User: The target is a recombinase family protein from Enterobacteriaceae.

Target sequence: MRTFLYARVSVDDLTTQNQVEAVKRAGYEVKPSRVIEETISGATPAMDRPQFVKLVDKLEEGDCLVVTKIDRLGRDNIDVQKTVTMLLDMKWSTKTGHRVRVFPVSI

Starting binder: PPPPEEWVLVIPLGGGEPPPPPDDPEVERYAREVERRYPRASDDEIFRLFAEFQRRFPGRPDAEYDEFFLRLLRLLR

The two are predicted to dock like this:
């Protein structure tokens, strides 16, 4: 199973390390090559984000996509709903029994 | 200051059966109460509400949890 972290920041925030650390604390070890970073405005629709689109194109059955906030998946609630629905509706030939999961990160 | 709650969202990508229609009256009643109490919700509130749903209704089909999460996303501010 491959686990990918999509780590979006705005130009004002300029670091993804906090996101990597949060995911590690939640128990997901993400190889550095699977940390997908993008510096782009959160007002950009998810499917207009070049690195997000490239990531979605290479995801395969059995992969997991991890984000640390919902706004990494879209510019607004409508865009986020579309994006999550698309990810959940991606059909593959095998059943995995996976579901959307949320984990609190302990400080 | 109190530490912020941090959450991670994990979306496993795999083929599944379509979500079953919600037909459990207890689940529907719970969902309506959540929507009544949170007409709009922050990221952190959505994550907490989803975690609470999973605790309240353990052992449900995966599609039911996915459908509830999508329902919560309608509340995102």
């Amino acid at each position: 199973m491959r686990t990918f972290l999509y780590a979006r920041v705005s130009v004002d925030d300029l670091t993804t390390q906090n996101q990597v650390e949060a995911v590690k604390r939640a128990g997901y070890e993400v190889k550095p090559s699977r940390v997908i970073e993008e510096t782009i405005s959160g007002a950009t629709p998810a499917m207009d984000r070049p690195q997000f689109v490239k990531l979605v194109d290479k995801l395969e059955e059995g992969d997991c996509l991890v984000v640390t906030k919902i706004d990494r998946l879209g510019r607004d609630n409508i865009d986020v709903q579309k994006t999550v629905t698309m990810l959940l509706d991606m059909k593959w030939s095998t059943k995995t029994g996976h579901r959307v999961r949320v984990f609190p990160v302990s400080i | 200051p109190p530490p912020p709650e941090e959450w991670v969202l994990v979306i496993p990508l795999g083929g599944g059966e379509p979500p079953p229609p919600p037909d459990d009256p207890e689940v529907e009643r719970y969902a309506r109460e959540v929507e009544r109490r949170y007409p709009r919700a922050s990221d952190d509130e959505i994550f907490r509400l989803f975690a609470e749903f999973q605790r309240r209704f353990p052992g449900r089909p995966d599609a039911e949890y996915d459908e509830f999460f999508l329902r919560l996303l309608r509340l995102l501010r």

All effects on binding are estimated from computed structures, and none has been tested experimentally.

What do the binder mutations W7Y and D43S do?

Advisor: The predicted effect is neutral, so the starting design remains the reference. Binder Tyr7 lies against target Val102, Phe103 and Pro104 just as tryptophan does, and binder Ser43 keeps the hydrogen bond to the backbone of target Ile70. Both seem adequate substitutes, although binder Glu6 loses its salt bridge to target Arg25.

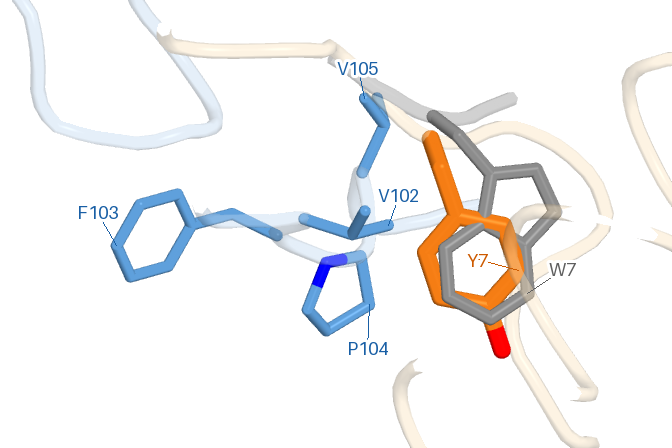
W7Y is shown with the old side chain in gray, the new one in orange and target Val102 to Val105 in blue. Here and below, any dashes link polar atoms that lie close in one sampled model; the text goes by what most predictions agree on, which may be fewer bonds.

User: What about E6A with L73F?

Advisor: The modelled interaction gets weaker. In the reference, binder Glu6 pairs with target Arg25, while Leu73, on the binder's third helix, nestles among target Ile70, Val80, Gln81 and Val84. Alanine cannot form that salt bridge, and phenylalanine may crowd the patch, but the mutant cannot be placed reliably, so both explanations are tentative.

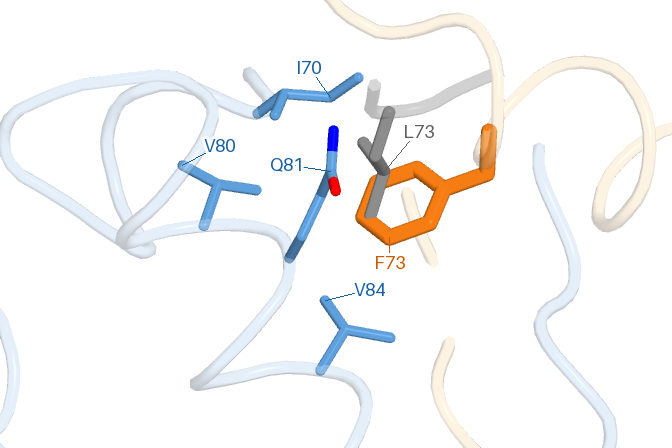
L73F is shown with target Ile70, Val80, Gln81 and Val84.

User: How do P12E and F47M fare?

Advisor: The predicted effect is strongly positive, and this mutant becomes the reference. On the binder's strand, Pro12 only rests against target Arg99. Glu12 adds a backbone hydrogen bond to it and salt bridges to target Arg99 and Arg101. Glutamate supplies both a complementary charge and the backbone NH that proline lacks, which plausibly helps. Binder Met47 keeps contact with target Ile70 and Val102 but leaves Lys69, and its contribution cannot be separated.

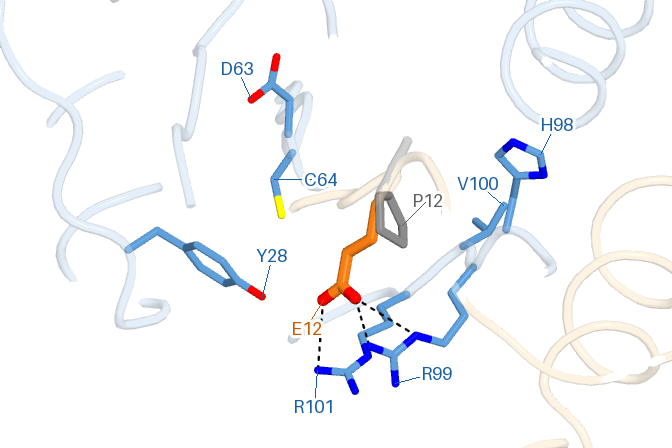
P12E appears beside target Cys64, Arg99 and Arg101.

User: What happens with E6R and F69N?

Advisor: The modelled interaction becomes much weaker. Binder Arg6 reaches target Leu14 and Ile107 but forfeits the salt bridge to Arg25. On the third helix, binder Asn69 hydrogen-bonds to the backbone of target Val100 but loses phenylalanine's contact with Val84. A small polar group probably suits this greasy surface poorly.

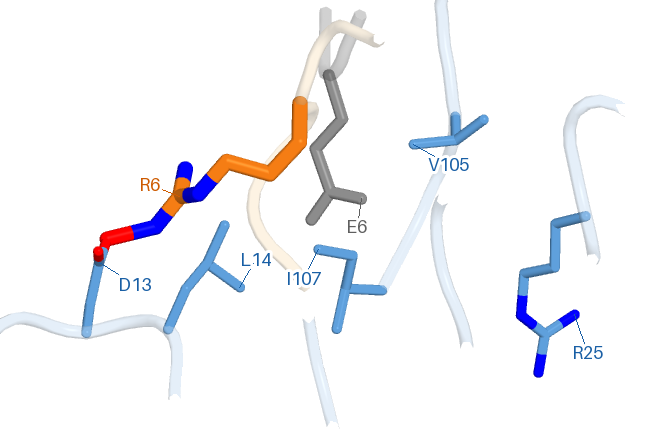
E6R is drawn with target Leu14, Arg25, Val105 and Ile107.

User: And E6Q together with E12D?

Advisor: The modelled interaction is essentially unchanged, and the reference stays. Binder Gln6 trades the salt bridge with target Arg25 for a hydrogen bond to the Thr68 backbone. The shorter binder Asp12 loses the salt bridges to target Arg99 and Arg101 but keeps its backbone bond, suggesting that backbone pairing matters more here than charge pairing.

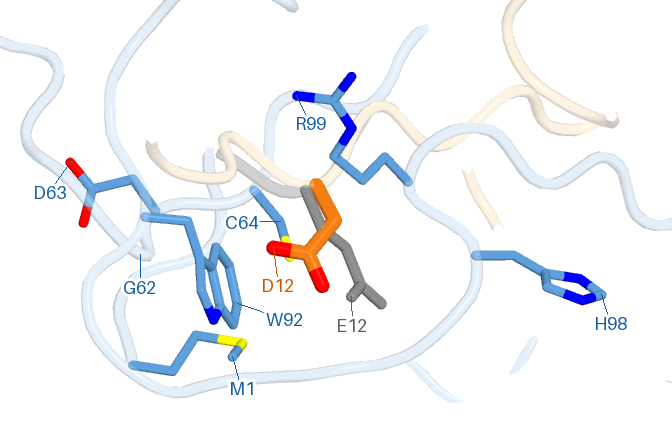
E12D is shown near target Cys64, His98 and Arg99.

User: What comes of D62E and F69A?

Advisor: Their predicted effect is strongly negative. Binder Glu62 retains the salt bridge to target Arg99 and adds one to Arg101, while binder Ala69 no longer reaches target Val84. Both mutants that remove the ring of binder Phe69 do badly, so its hydrophobic bulk probably matters, though neither changes it alone.

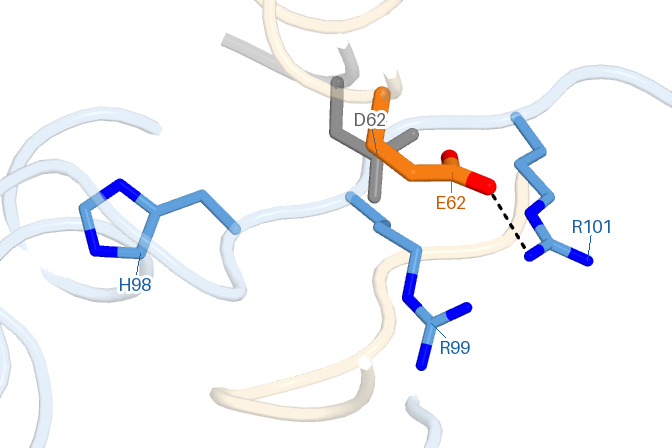
D62E appears with target His98, Arg99 and Arg101.

User: How about L13F with L73N?

Advisor: The modelled interaction gets much weaker. Binder Phe13 keeps leucine's contacts with target Leu59 and Leu87 and adds Leu65, Trp92 and His98. Binder Asn73, however, gives up target Ile70, Val80 and Val84, leaving just a backbone hydrogen bond to Gln81. Losing that nonpolar cover is the likelier cause.

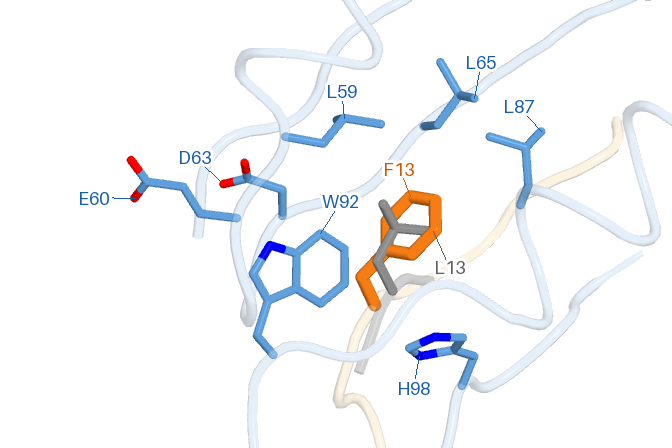
L13F is shown among target Leu59, Leu65, Leu87, Trp92 and His98.

User: And L13F with G14L?

Advisor: The predicted effect is positive, making this the new reference. Binder Phe13 extends beyond target Leu59 and Leu87 to Met90, Trp92 and Val100, a hydrophobic group well suited to a ring. Binder Leu14 lies against target Arg99 and bonds to its backbone, where glycine only grazed the surface. The strand pairing also shifts, with binder Glu6 bonding to target Ile107 instead of Val105. Either mutation could be responsible, but the result further implicates L73N in the previous mutant.

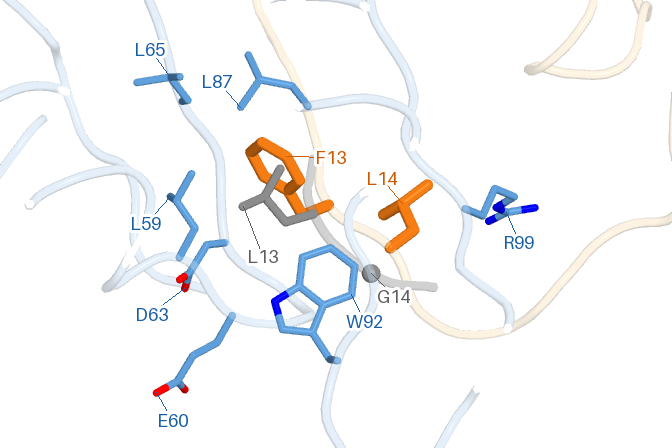
L13F and G14L are drawn with target Leu59, Leu87, Trp92 and Arg99.

User: What do I11R and F50I do?

Advisor: They make the modelled interaction far weaker. In the reference, binder Ile11 touches target Leu65 and Val102, and Phe50, on the binder's second helix, covers target Val102, Phe103 and Pro104. Adding a charge and removing a ring could disrupt this nonpolar packing, but the mutant has no dependable bound arrangement to confirm that.

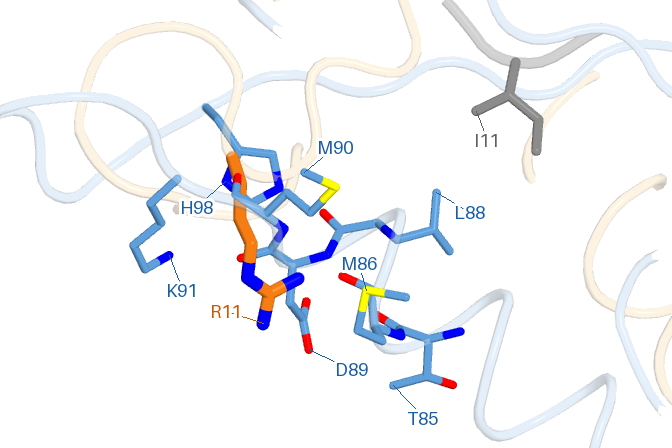
I11R, overlaid on the earlier design's pose, is shown with target Thr85, Leu88, Asp89 and Met90.

User: What about E6P, F13I and L70F together?

Advisor: The predicted effect is negative. Binder Pro6 preserves the backbone bond to target Ile107, and binder Phe70 adds target Gln81 to leucine's contacts. Binder Ile13 still touches target Leu59 and Trp92 but loses Leu87, Met90 and Val100, so it may fill the pocket less well. Binder Trp7 also comes away from target Pro104 to Ser106.

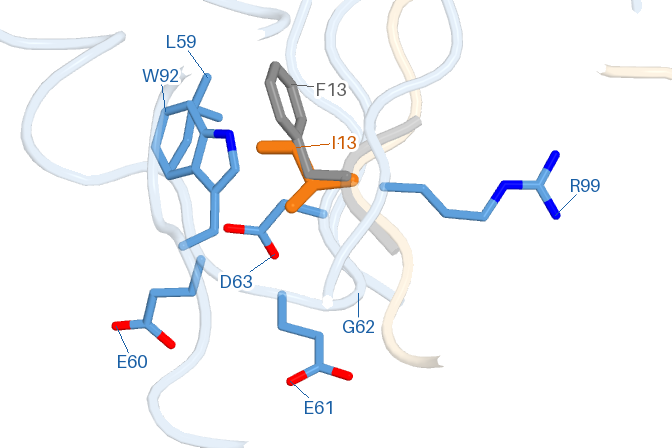
F13I appears beside target Leu59, Glu60, Glu61 and Trp92.

User: How does the mutant with D43S, D66N and L76F compare?

Advisor: Its modelled interaction is stronger, and it becomes the reference. Near the binder's C-terminus, Leu76 touches only target Asn77, whereas Phe76 also spreads over Ile70, Asp71, Asp76 and Val80. Binder Ser43 keeps the bond to target Ile70 while removing a negative charge near Asp71. Binder Asn66 bonds to the target backbone at Val100 as well as Val102. Broader packing, less repulsion and added hydrogen bonding may all contribute.

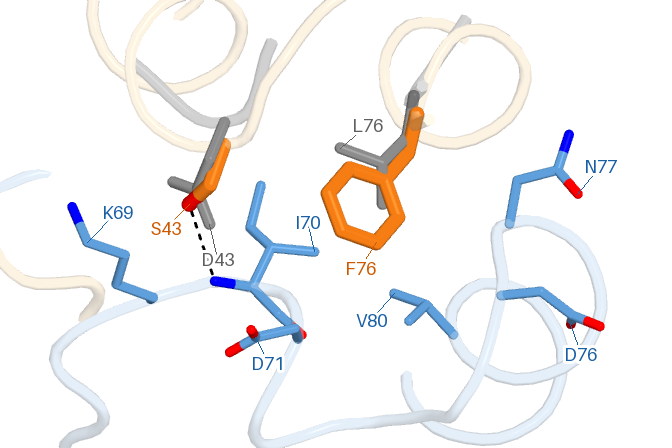
L76F and D43S are shown with target Ile70, Asp71, Asp76, Asn77 and Val80.

User: What follows from G16Q, Q54I and R74F?

Advisor: The modelled interaction weakens. Gly16, in a binder loop, makes backbone hydrogen bonds to target His98 and Arg99, and Gln16 loses them, perhaps because the loop needs glycine's flexibility. Binder Ile54 gains contact with target Pro104, while binder Phe74 simply retains arginine's contacts with target Asn77 and Gln81.

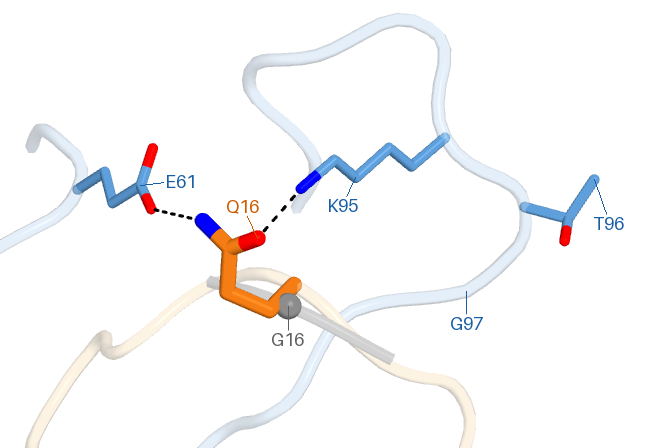
G16Q is drawn near target Glu61, Lys95, Thr96 and Gly97.

User: And S43L, Q54W and L73I?

Advisor: Here the predicted effect is negative. Binder Leu43 touches target Ile70 and Asp71 but cannot make serine's hydrogen bond, and binder Ile73, branched closer to its backbone than leucine, loses target Val84. These losses may outweigh the new contact of binder Trp54 with target Phe103 and Pro104.

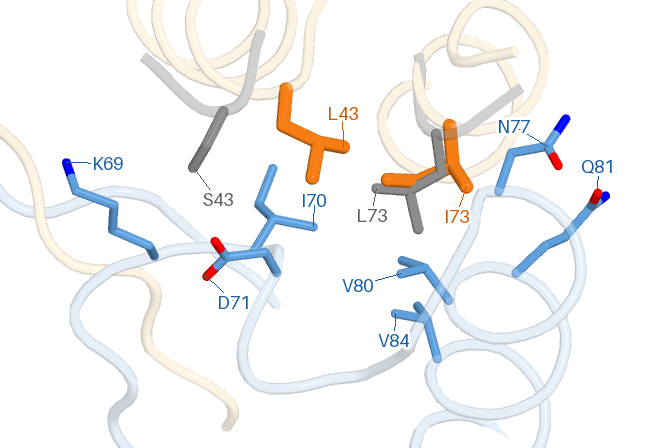
L73I and S43L appear with target Ile70, Asp71, Val80, Gln81 and Val84.

User: What happens with E6D, E17F and L73F?

Advisor: The modelled interaction gets much weaker. Binder Asp6 keeps its contacts with target Ile107. Binder Phe17 settles against target Thr96 and Gly97, while nearby binder Gly15 loses its backbone bond to target Arg99. Binder Phe73 loses target Gln81. A rearranged loop or an ill-fitting ring could be responsible, though the contacts do not clearly explain so large a drop.

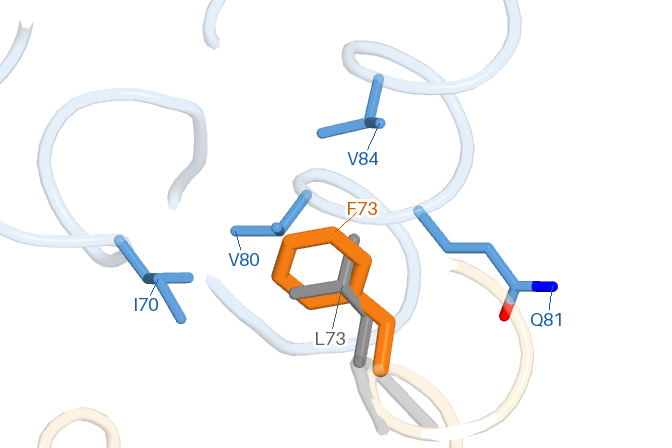
L73F is drawn against target Ile70, Val80, Gln81 and Val84.

User: How about E6H and E12Q?

Advisor: The predicted effect is neutral, so neither is carried forward. Binder His6 keeps the backbone bond to target Ile107. Binder Gln12 loses the salt bridge to target Arg101 but remains paired with its backbone, again suggesting that this charge is dispensable.

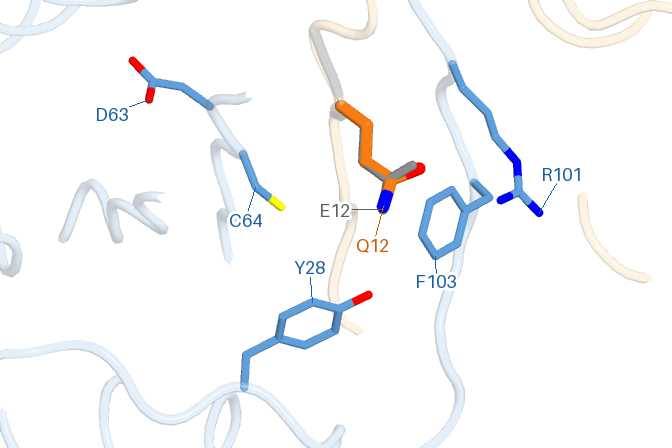
E12Q is shown beside target Cys64, Arg101 and Phe103.

User: What do V10T, D62M and F76R do?

Advisor: The predicted effect is large and negative. Binder Thr10 brings a hydroxyl among target Tyr28, Val66 and Phe103, loses Val105, and switches its backbone partner from Phe103 to Arg101. Binder Met62 cannot keep the salt bridge to target Arg99. Binder Arg76 hydrogen-bonds to target Asn77 but loses the ring's contacts with Asp71, Asp76 and Val80. Any of these changes could be costly.

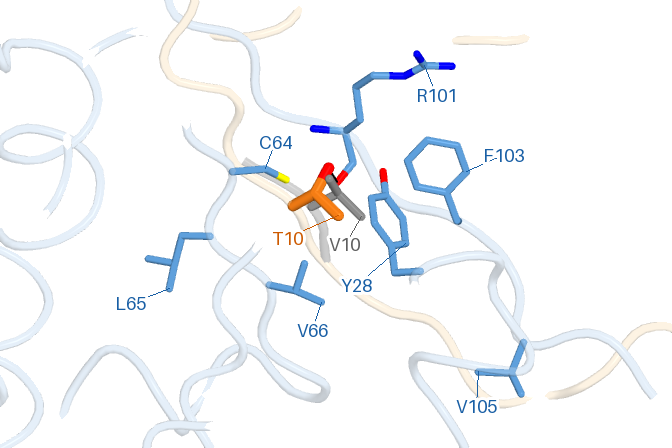
V10T appears among target Tyr28, Val66, Arg101, Phe103 and Val105.

User: And L9F with E12V?

Advisor: The modelled interaction becomes far weaker. Binder Phe9 stays paired with target Val67 but exchanges Val102 for Ile70 and Leu73, and binder Val12 loses the salt bridge to target Arg101. Binder Val8, Val10 and Ile11 also shed contacts. Since glutamine is tolerated at position 12, disturbed strand packing is a likelier explanation than the lost charge.

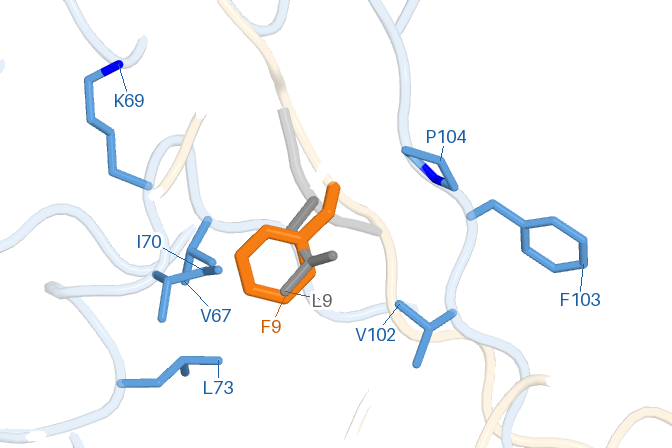
L9F is shown with target Val67, Ile70, Leu73 and Val102.

User: What about W7Y and G15Q?

Advisor: The predicted effect is positive, and this mutant becomes the reference. Binder Tyr7 keeps tryptophan's contacts with target Pro104, Val105 and Ser106. Binder Gln15 trades glycine's backbone bond to target Arg99 for contact with Glu61, and binder Asp62 gains a salt bridge to target Arg101. The earlier neutral mutant containing W7Y hints that G15Q matters more, but that design had different contacts, so the credit is uncertain.

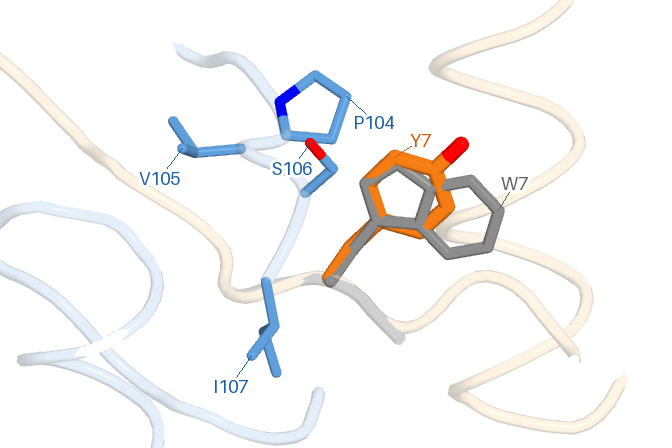
W7Y is drawn alongside target Pro104, Val105, Ser106 and Ile107.

User: Which design is best overall?

Advisor: It is this reference, carrying W7Y, P12E, L13F, G14L, G15Q, D43S, F47M, D66N and L76F. Its modelled interaction is far stronger than the starting design's, and its interface is predicted with confidence.

Final binder: PPPPEEYVLVIEFLQGEPPPPPDDPEVERYAREVERRYPRASSDEIMRLFAEFQRRFPGRPDAEYNEFFLRLLRLFR

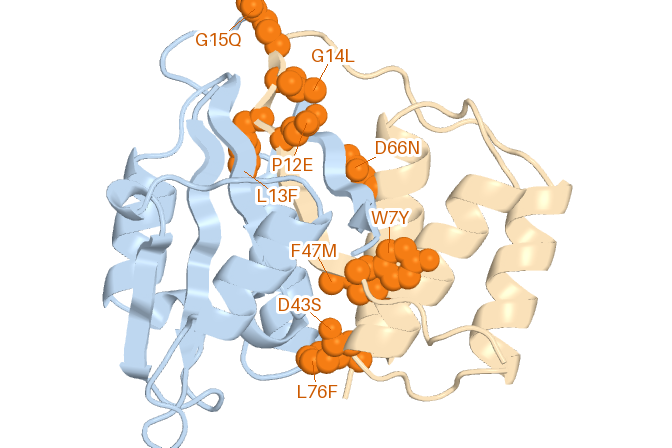
The whole final complex shows the target in pale blue and the binder in pale orange, with side chains that differ from the start as orange spheres.

User: What does this target want from a binder?

Advisor: The predictions favor a binder strand that pairs with the target backbone on both sides, along Gly62 to Val67 and Arg99 to Ile107. Because the mutations come in groups, individual preferences are inferences. On the binder, these are an aromatic residue at 7, aliphatic residues at 8 to 11, and phenylalanine at 13 for the pocket around target Leu59, Leu87 and Trp92. Leucine at 14, glutamine at 15 and a flexible glycine at 16 complete that binder segment. Position 12 appears to need backbone hydrogen bonding more than charge, and position 6 tolerates several polar residues.

In and near the binder's helices, the predictions favor Phe50 over target Val102 to Pro104, and binder Phe69, Leu70, Leu73 and Phe76 over target Ile70, Val80, Val84 and Leu88. Around these, binder Ser43 and Asn66 hydrogen-bond to the target backbone, and binder Asp62 pairs with target Arg99 and Arg101.

The predictions argue against proline at binder position 12, extra bulk at 9, polar or charged residues at 10, 11, 69 and 76, and replacing Leu73, even with isoleucine or phenylalanine.